Interviewer: The target is a ubiquitin Mut7-C domain-containing protein from Eubacteriales.

Target sequence: MKCCSVRFYAELNDFFPRERRQVAFNHFFSGQPTIKDLIESLGAPHTEVDLILINGESVEFSRRVQNGDRISVYPVFETINISSIIHVRPFGSGGP

Starting minibinder: SKKMKLLLKFYTKFLLEALLQKGKDGPMDFKELNSVVLHAWKKVNPENDDEEENKRTAKRLSDLIWDYALENKDEDVDYEEGAEEIIDLFFQ

A model of the two together, with the target as the first chain:
């Protein structure tokens, strides 16, 4: 039985129940999951994730989670893309 | 560029929120702040492969964010206005 600490930031908290939002929580696991698989098993789609820090260092999705890891997960912010909005629909056209 | 400023402003805003929110566990330390800022800077400036320049530039922005949070830690902060001020200083 292994344990890590996980915290999700910003909009990623929308995937979690209130008691897990904006806090670090313990997660118990076995085997050697990738951080990608662990994040998805917790309920966040990997496509919503932009940056993963383990013990303060940036890692790729393929990094295996180890016992005692401290994990912070940050969302994609590029869904607000001014260039894409302007290309498809002018930014101000979304009003009532 | 406007796209660069906008993206860095979004990162800065949520970093201020993370640094200034009371009653939450695990306050972000400077190492984690700097890692996120370095990530954001490299994302908006992907053509620059000078890692030492990227680290210096990211640290300057990290310092601005960190100092702003320290100066305002016991105040009501408008995170949008704070982020705007920090990004304006960064690009001056």
């Amino acid at each position: 039985m292994k344990c890590c600490s996980v915290r999700f930031y910003a909009e990623l908290n929308d995937f979690f129940p209130r008691e897990r939002r904006q806090v670090a929580f313990n997660h118990f696991f076995s085997g050697q999951p990738t951080i990608k698989d662990l994040i998805e098993s917790l309920g966040a789609p990997h496509t919503e994730v932009d940056l993963i820090l383990i013990n303060g260092e940036s890692v790729e999705f393929s990094r295996r989670v180890q016992n005692g890891d401290r994990i912070s997960v940050y969302p994609v912010f590029e869904t607000i893309n001014i260039s894409s909005i302007i290309h498809v629909r002018p930014f101000g056209s979304g009003g009532p | 560029s406007k796209k660069m400023k906008l993206l860095l402003k979004f990162y800065t805003k949520f970093l201020l929120e993370a640094l200034l929110q009371k009653g939450k566990d695990g306050p972000m330390d400077f190492k984690e702040l700097n890692s996120v800022v370095l990530h954001a800077w490299k994302k908006v400036n992907p053509e620059n492969d000078d890692e030492e320049e990227n680290k210096r530039t990211a640290k300057r922005l990290s310092d601005l964010i960190w100092d702003y949070a320290l100066e305002n830690k016991d105040e009501d902060v408008d995170y949008e206005e704070g982020a705007e001020e920090i990004i304006d200083l960064f690009f001056q």

Designer: All structures and outcomes here are computed predictions, with no experimental check.

Interviewer: What happens with the binder replacements D25K and K31N?

Designer: The candidate ranks worse than the starting design, our incumbent. In the binder's loop, D25 makes a backbone hydrogen bond to target R7, whereas lysine only grazes target A24. On helix 2, asparagine loses K31's packing against target G56 and salt bridge to E57. Binder Q21 gains hydrogen bonds to target R7 and Q22, apparently without compensating.

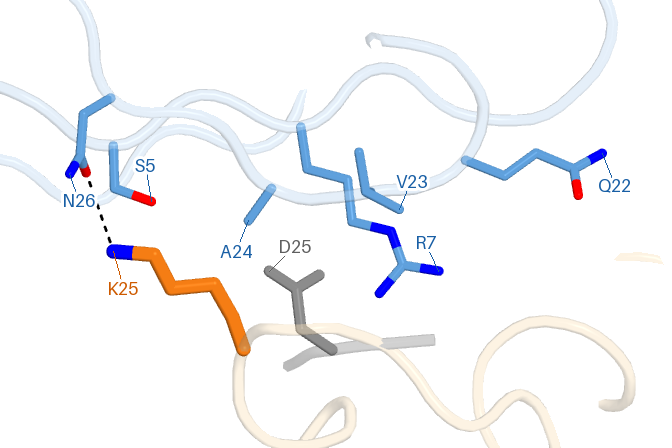
D25K near target R7, Q22 and A24, with the old side chain gray, the new one orange and target residues blue. Here and below, any dashes link polar atoms that lie close in one sampled model; the discussion ignores those that don't recur across predictions.

Interviewer: And Y11T, on helix 1?

Designer: The modelled interaction gets weaker. Tyrosine packs against target F77 and hydrogen-bonds to D50. Threonine, probably too short, hardly reaches F77, and the binder's loop also loses contacts.

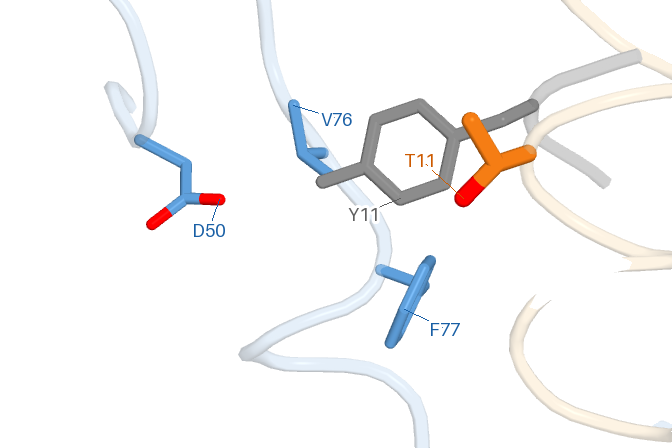
Y11T beside target D50 and F77.

Interviewer: How about V36L with H39Y, both on helix 2?

Designer: They underperform badly in silico. Valine sits against target L51 and Y74, while histidine lies against L51 and hydrogen-bonds to D50. The larger side chains may crowd this surface, but no reliable pose emerges to show it.

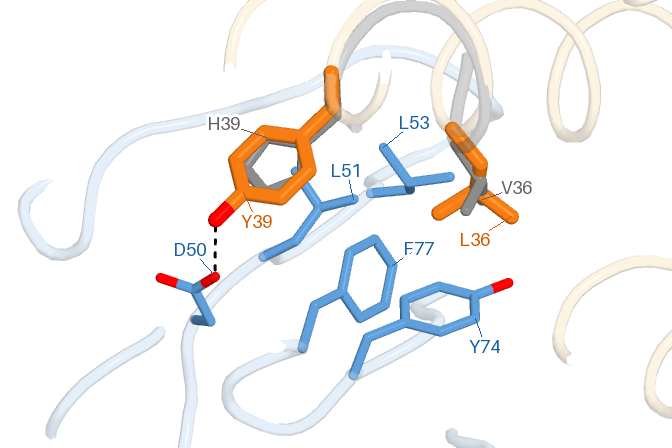
V36L and H39Y near target D50, L51 and Y74.

Interviewer: What do Y11H and E32L do?

Designer: This candidate ranks far worse, with no dependable pose. On helix 2, E32 forms a salt bridge with target R70 and hydrogen bonds with S72 and Y74. Leucine can form neither kind of bond, though shrinking Y11 could also contribute.

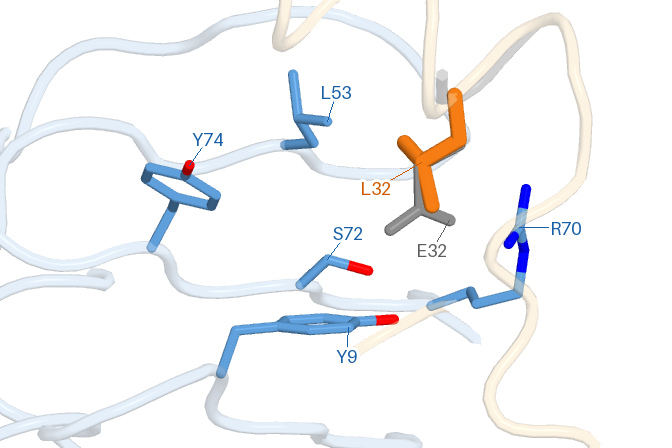
E32L near target R70, S72 and Y74.

Interviewer: Next, F10Y with S35D?

Designer: The modelled interaction gets much weaker, and the binder's placement is uncertain. F10, on helix 1, packs against target I80. S35, on helix 2, touches target L53 and hydrogen-bonds to the G56 backbone. A hydroxyl or a charge beside those greasy side chains could be costly, but the effects cannot be separated.

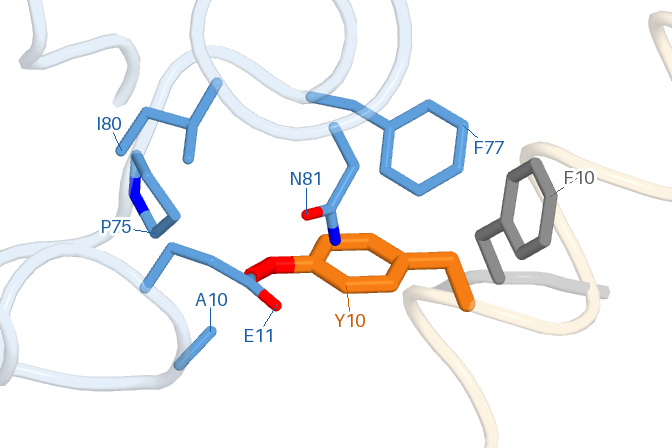
F10Y near target F77 and I80.

Interviewer: What about K31Y and E32Q?

Designer: The pair ranks far worse and yields no trustworthy pose. Both replacements remove a charge, so the salt bridges to target E57 and R70 become impossible, a plausible explanation.

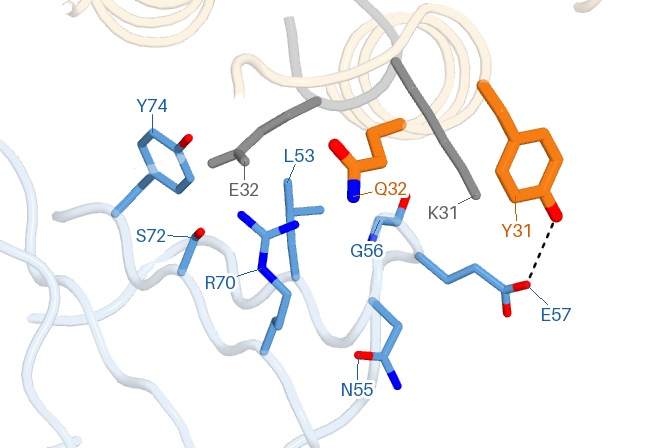
K31Y and E32Q near target E57, R70 and Y74.

Interviewer: And M28D with E32L?

Designer: It heavily underperforms in silico, without a settled pose. M28, in the loop, rests on target Y9 and Y74. Aspartate is a poor chemical match for those rings, but E32's polar bonds are sacrificed too.

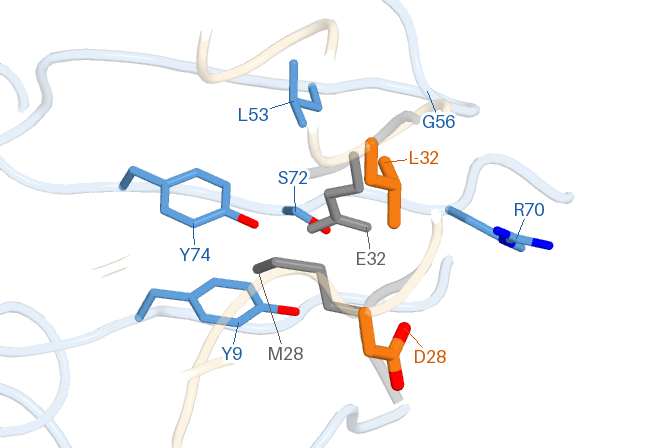
M28D and E32L near target Y9, R70 and Y74.

Interviewer: How do F10I and Y11F fare?

Designer: They rank about level with the incumbent, which stays. Isoleucine loses the contact with target I80, and phenylalanine keeps F77 but cannot hydrogen-bond to D50. New links from binder Q21 to target R7 and binder K43 to target E78 may offset this.

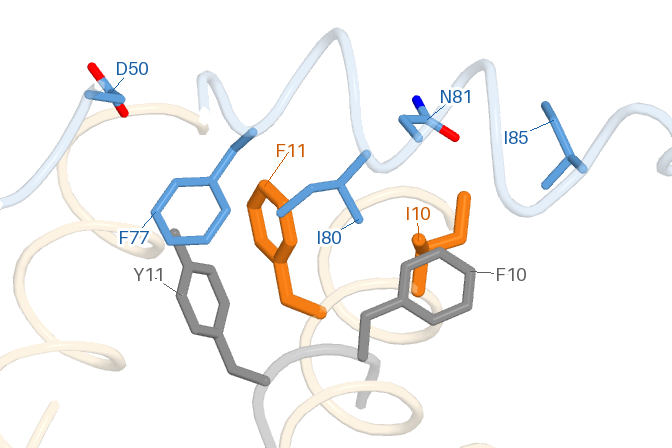
F10I and Y11F near target D50, F77 and I80.

Interviewer: What does K2L do, at the start of helix 1?

Designer: It ranks better and becomes the incumbent. Lysine has no lasting target contact, and leucine merely brushes target R89. Binder K24 and D25 even lose their links to target Q22 and R7, so the contacts do not explain the gain.

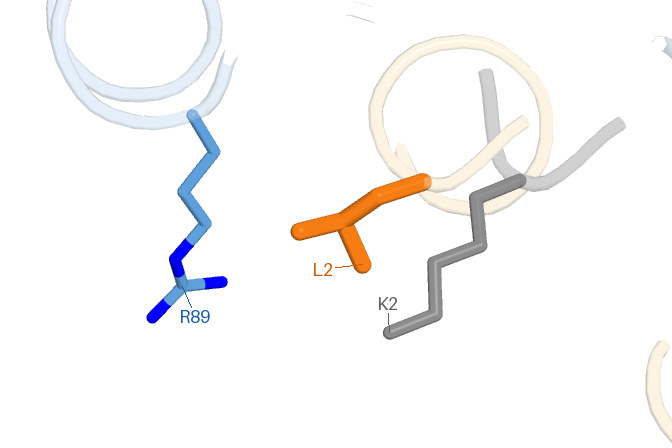
K2L near target R89.

Interviewer: With K2L carried forward, what about M28E and V36A?

Designer: The modelled interaction gets far weaker, and no convincing pose remains. Methionine covers target Y9 and Y74, and valine covers L51 and Y74. Adding charge at one position and trimming the other presumably undermines that hydrophobic packing.

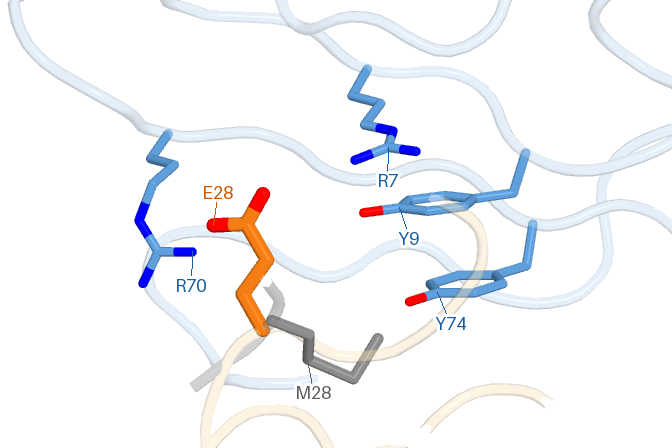
M28E near target Y9 and Y74.

Interviewer: And F10M with E32Q?

Designer: This candidate ranks much worse. F10 touches target N81 in this incumbent, while methionine contacts F77. Glutamine retains the hydrogen bond to target S72 but loses L53, R70 and Y74. That suggests the charge matters, although E32Q is not isolated.

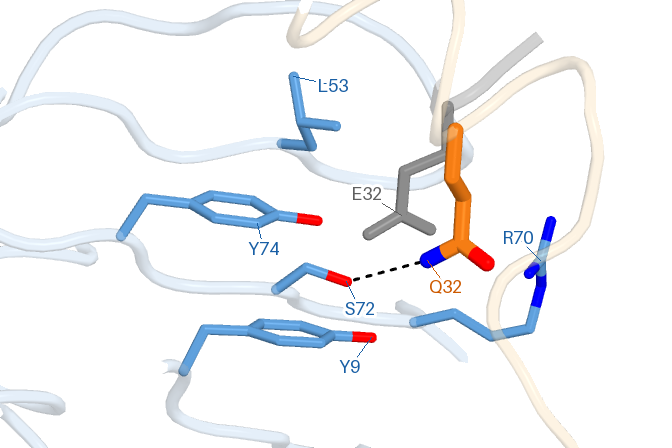
E32Q near target R70, S72 and Y74.

Interviewer: What about V36I alone?

Designer: It underperforms by a wide margin in silico. Isoleucine keeps valine's contacts with target L51 and Y74 and adds L53, so touching more is not necessarily better. The space may fit valine closely, consistent with the leucine and alanine candidates, though those carry other replacements.

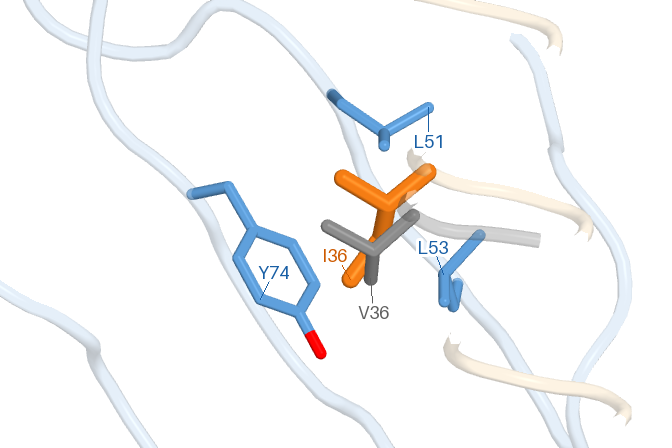
V36I against target L51, L53 and Y74.

Interviewer: And V36I together with K43L, further along helix 2?

Designer: That also ranks far worse. Isoleucine makes the same contacts, leucine loses K43's salt bridge to target D50, and the binder shifts, with E32 losing its hydrogen bond to target Y74. Since V36I is harmful alone, the share due to K43L is unclear.

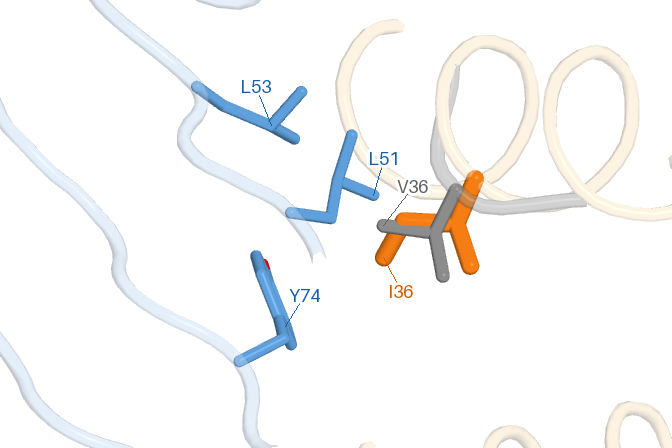
V36I beside target L51, L53 and Y74.

Interviewer: How does Y11F do by itself?

Designer: The modelled interaction gets weaker. Both rings pack against target F77, but the pose moves. Y11 shows no hydrogen bond to target D50 in this incumbent, so losing that bond is no clear explanation.

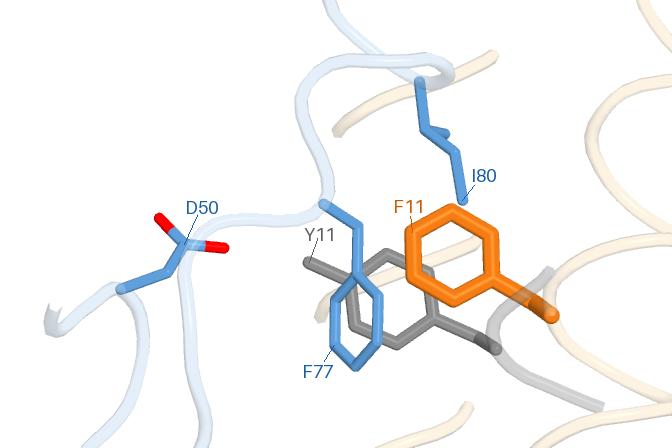
Y11F near target D50 and F77.

Interviewer: What about F14R, on helix 1?

Designer: It ranks far worse. Phenylalanine nestles among target Y9, Y74 and F77. Arginine trades these for a salt bridge to target E11, and the binder repositions. The ion pair seems a poor substitute for aromatic packing.

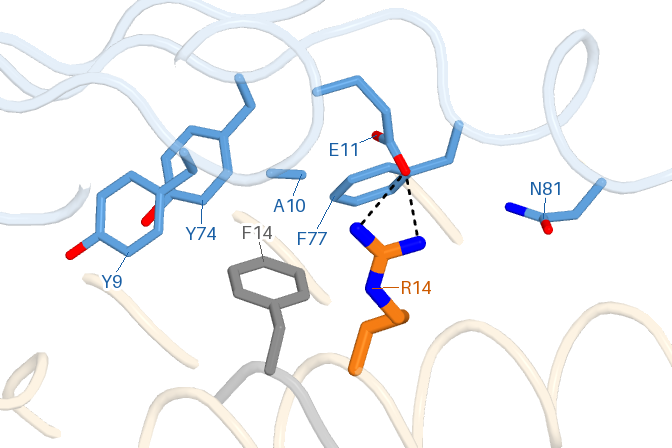
F14R near target Y9, E11, Y74 and F77.

Interviewer: And D25P, in the loop?

Designer: The ranking is essentially unchanged, so the incumbent stays. Aspartate here touches target A24 and hydrogen-bonds to its backbone, while proline only skims R7. That bond appears dispensable.

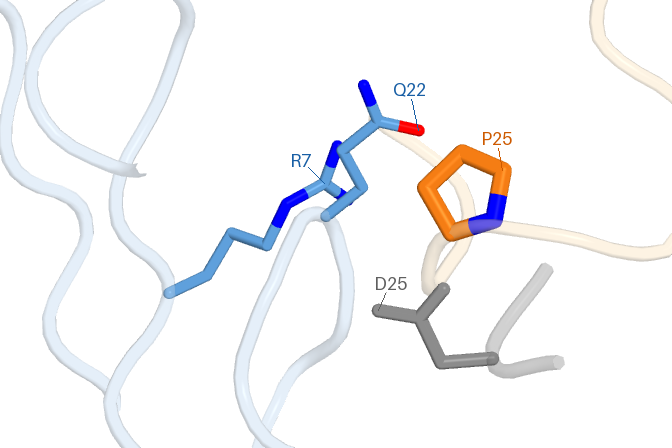
D25P near target R7 and Q22, with the old binder laid onto the new pose.

Interviewer: What does K31E do?

Designer: The modelled interaction weakens sharply. Lysine packs against target G56 and pairs with E57. Glutamate holds no stable contact, probably because the like charges repel. The pose shifts, and binder Y11 regains its hydrogen bond to target D50 without rescuing the candidate.

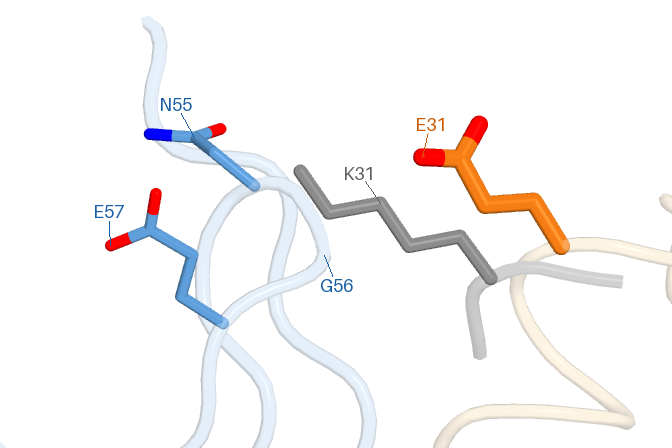
K31E near target G56 and E57.

Interviewer: How about F14Y?

Designer: It falls far behind the incumbent in silico. Tyrosine keeps target F77, touches A10 and hydrogen-bonds to E11, but loses Y9 and Y74. As with arginine, a polar tip seems to draw the side chain out of the aromatic cluster.

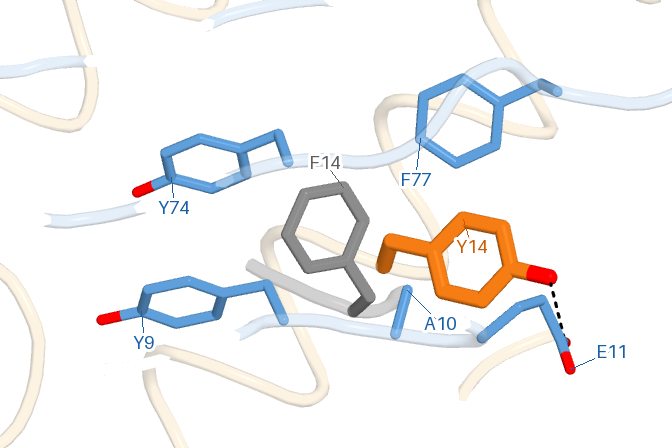
F14Y near target Y9, E11, Y74 and F77.

Interviewer: And K3Y with A40Y?

Designer: This candidate greatly outperforms the incumbent in silico and replaces it. Position 3, on helix 1, makes no sustained target contact before or after. On helix 2, A40 has none either, while tyrosine lightly touches target D50, Y74 and F77. It may fill a gap there, but such faint contacts explain little, and neither replacement is isolated.

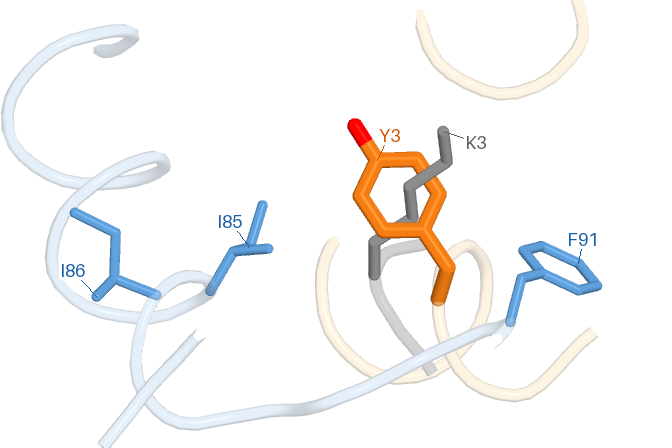
K3Y near target I85, I86 and F91.

Interviewer: Which design is best overall?

Designer: That one, carrying K2L, K3Y and A40Y. It ranks far better than the start, with a confidently predicted interface.

Final minibinder: SLYMKLLLKFYTKFLLEALLQKGKDGPMDFKELNSVVLHYWKKVNPENDDEEENKRTAKRLSDLIWDYALENKDEDVDYEEGAEEIIDLFFQ

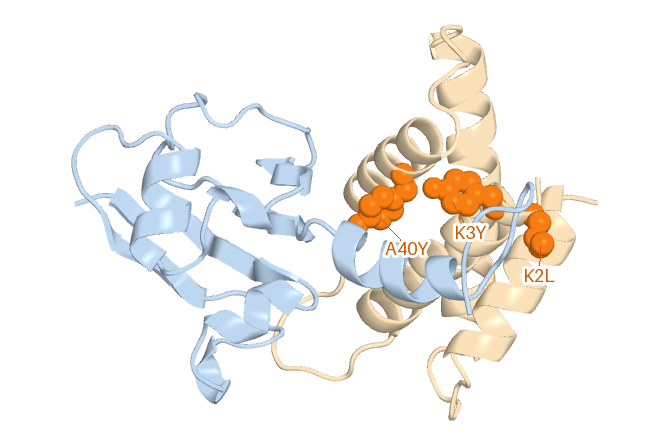
The final complex, with the target pale blue, the binder pale orange and side chains differing from the start as orange spheres.

Interviewer: So what does this target want from a binder?

Designer: The predictions favor a hydrophobic center flanked by matched polar groups. On binder helix 1, they favor phenylalanine at 14 among target Y9, Y74 and F77, and tyrosine at 11 against F77. Binder F10 adds packing on target F77 and I80, and binder M28 covers target Y9 and Y74.

On helix 2, they favor valine at 36 against target L51 and Y74, a positive charge at 31 for target E57, and glutamate at 32 for target R70, S72 and Y74. Binder S35 bonds to the target's G56 backbone, while binder H39 and K43 engage target D50. The evidence for positions 10, 28, 32, 35, 39 and 43 comes only from paired replacements.

The predictions argue against polar tips at binder position 14, extra bulk at 36, a short side chain at 11 and a negative charge at 31. The gains come from positions with little or no initial contact, so they favor keeping the center intact and exploring around it, as with leucine at 2 and the tyrosine pair at 3 and 40.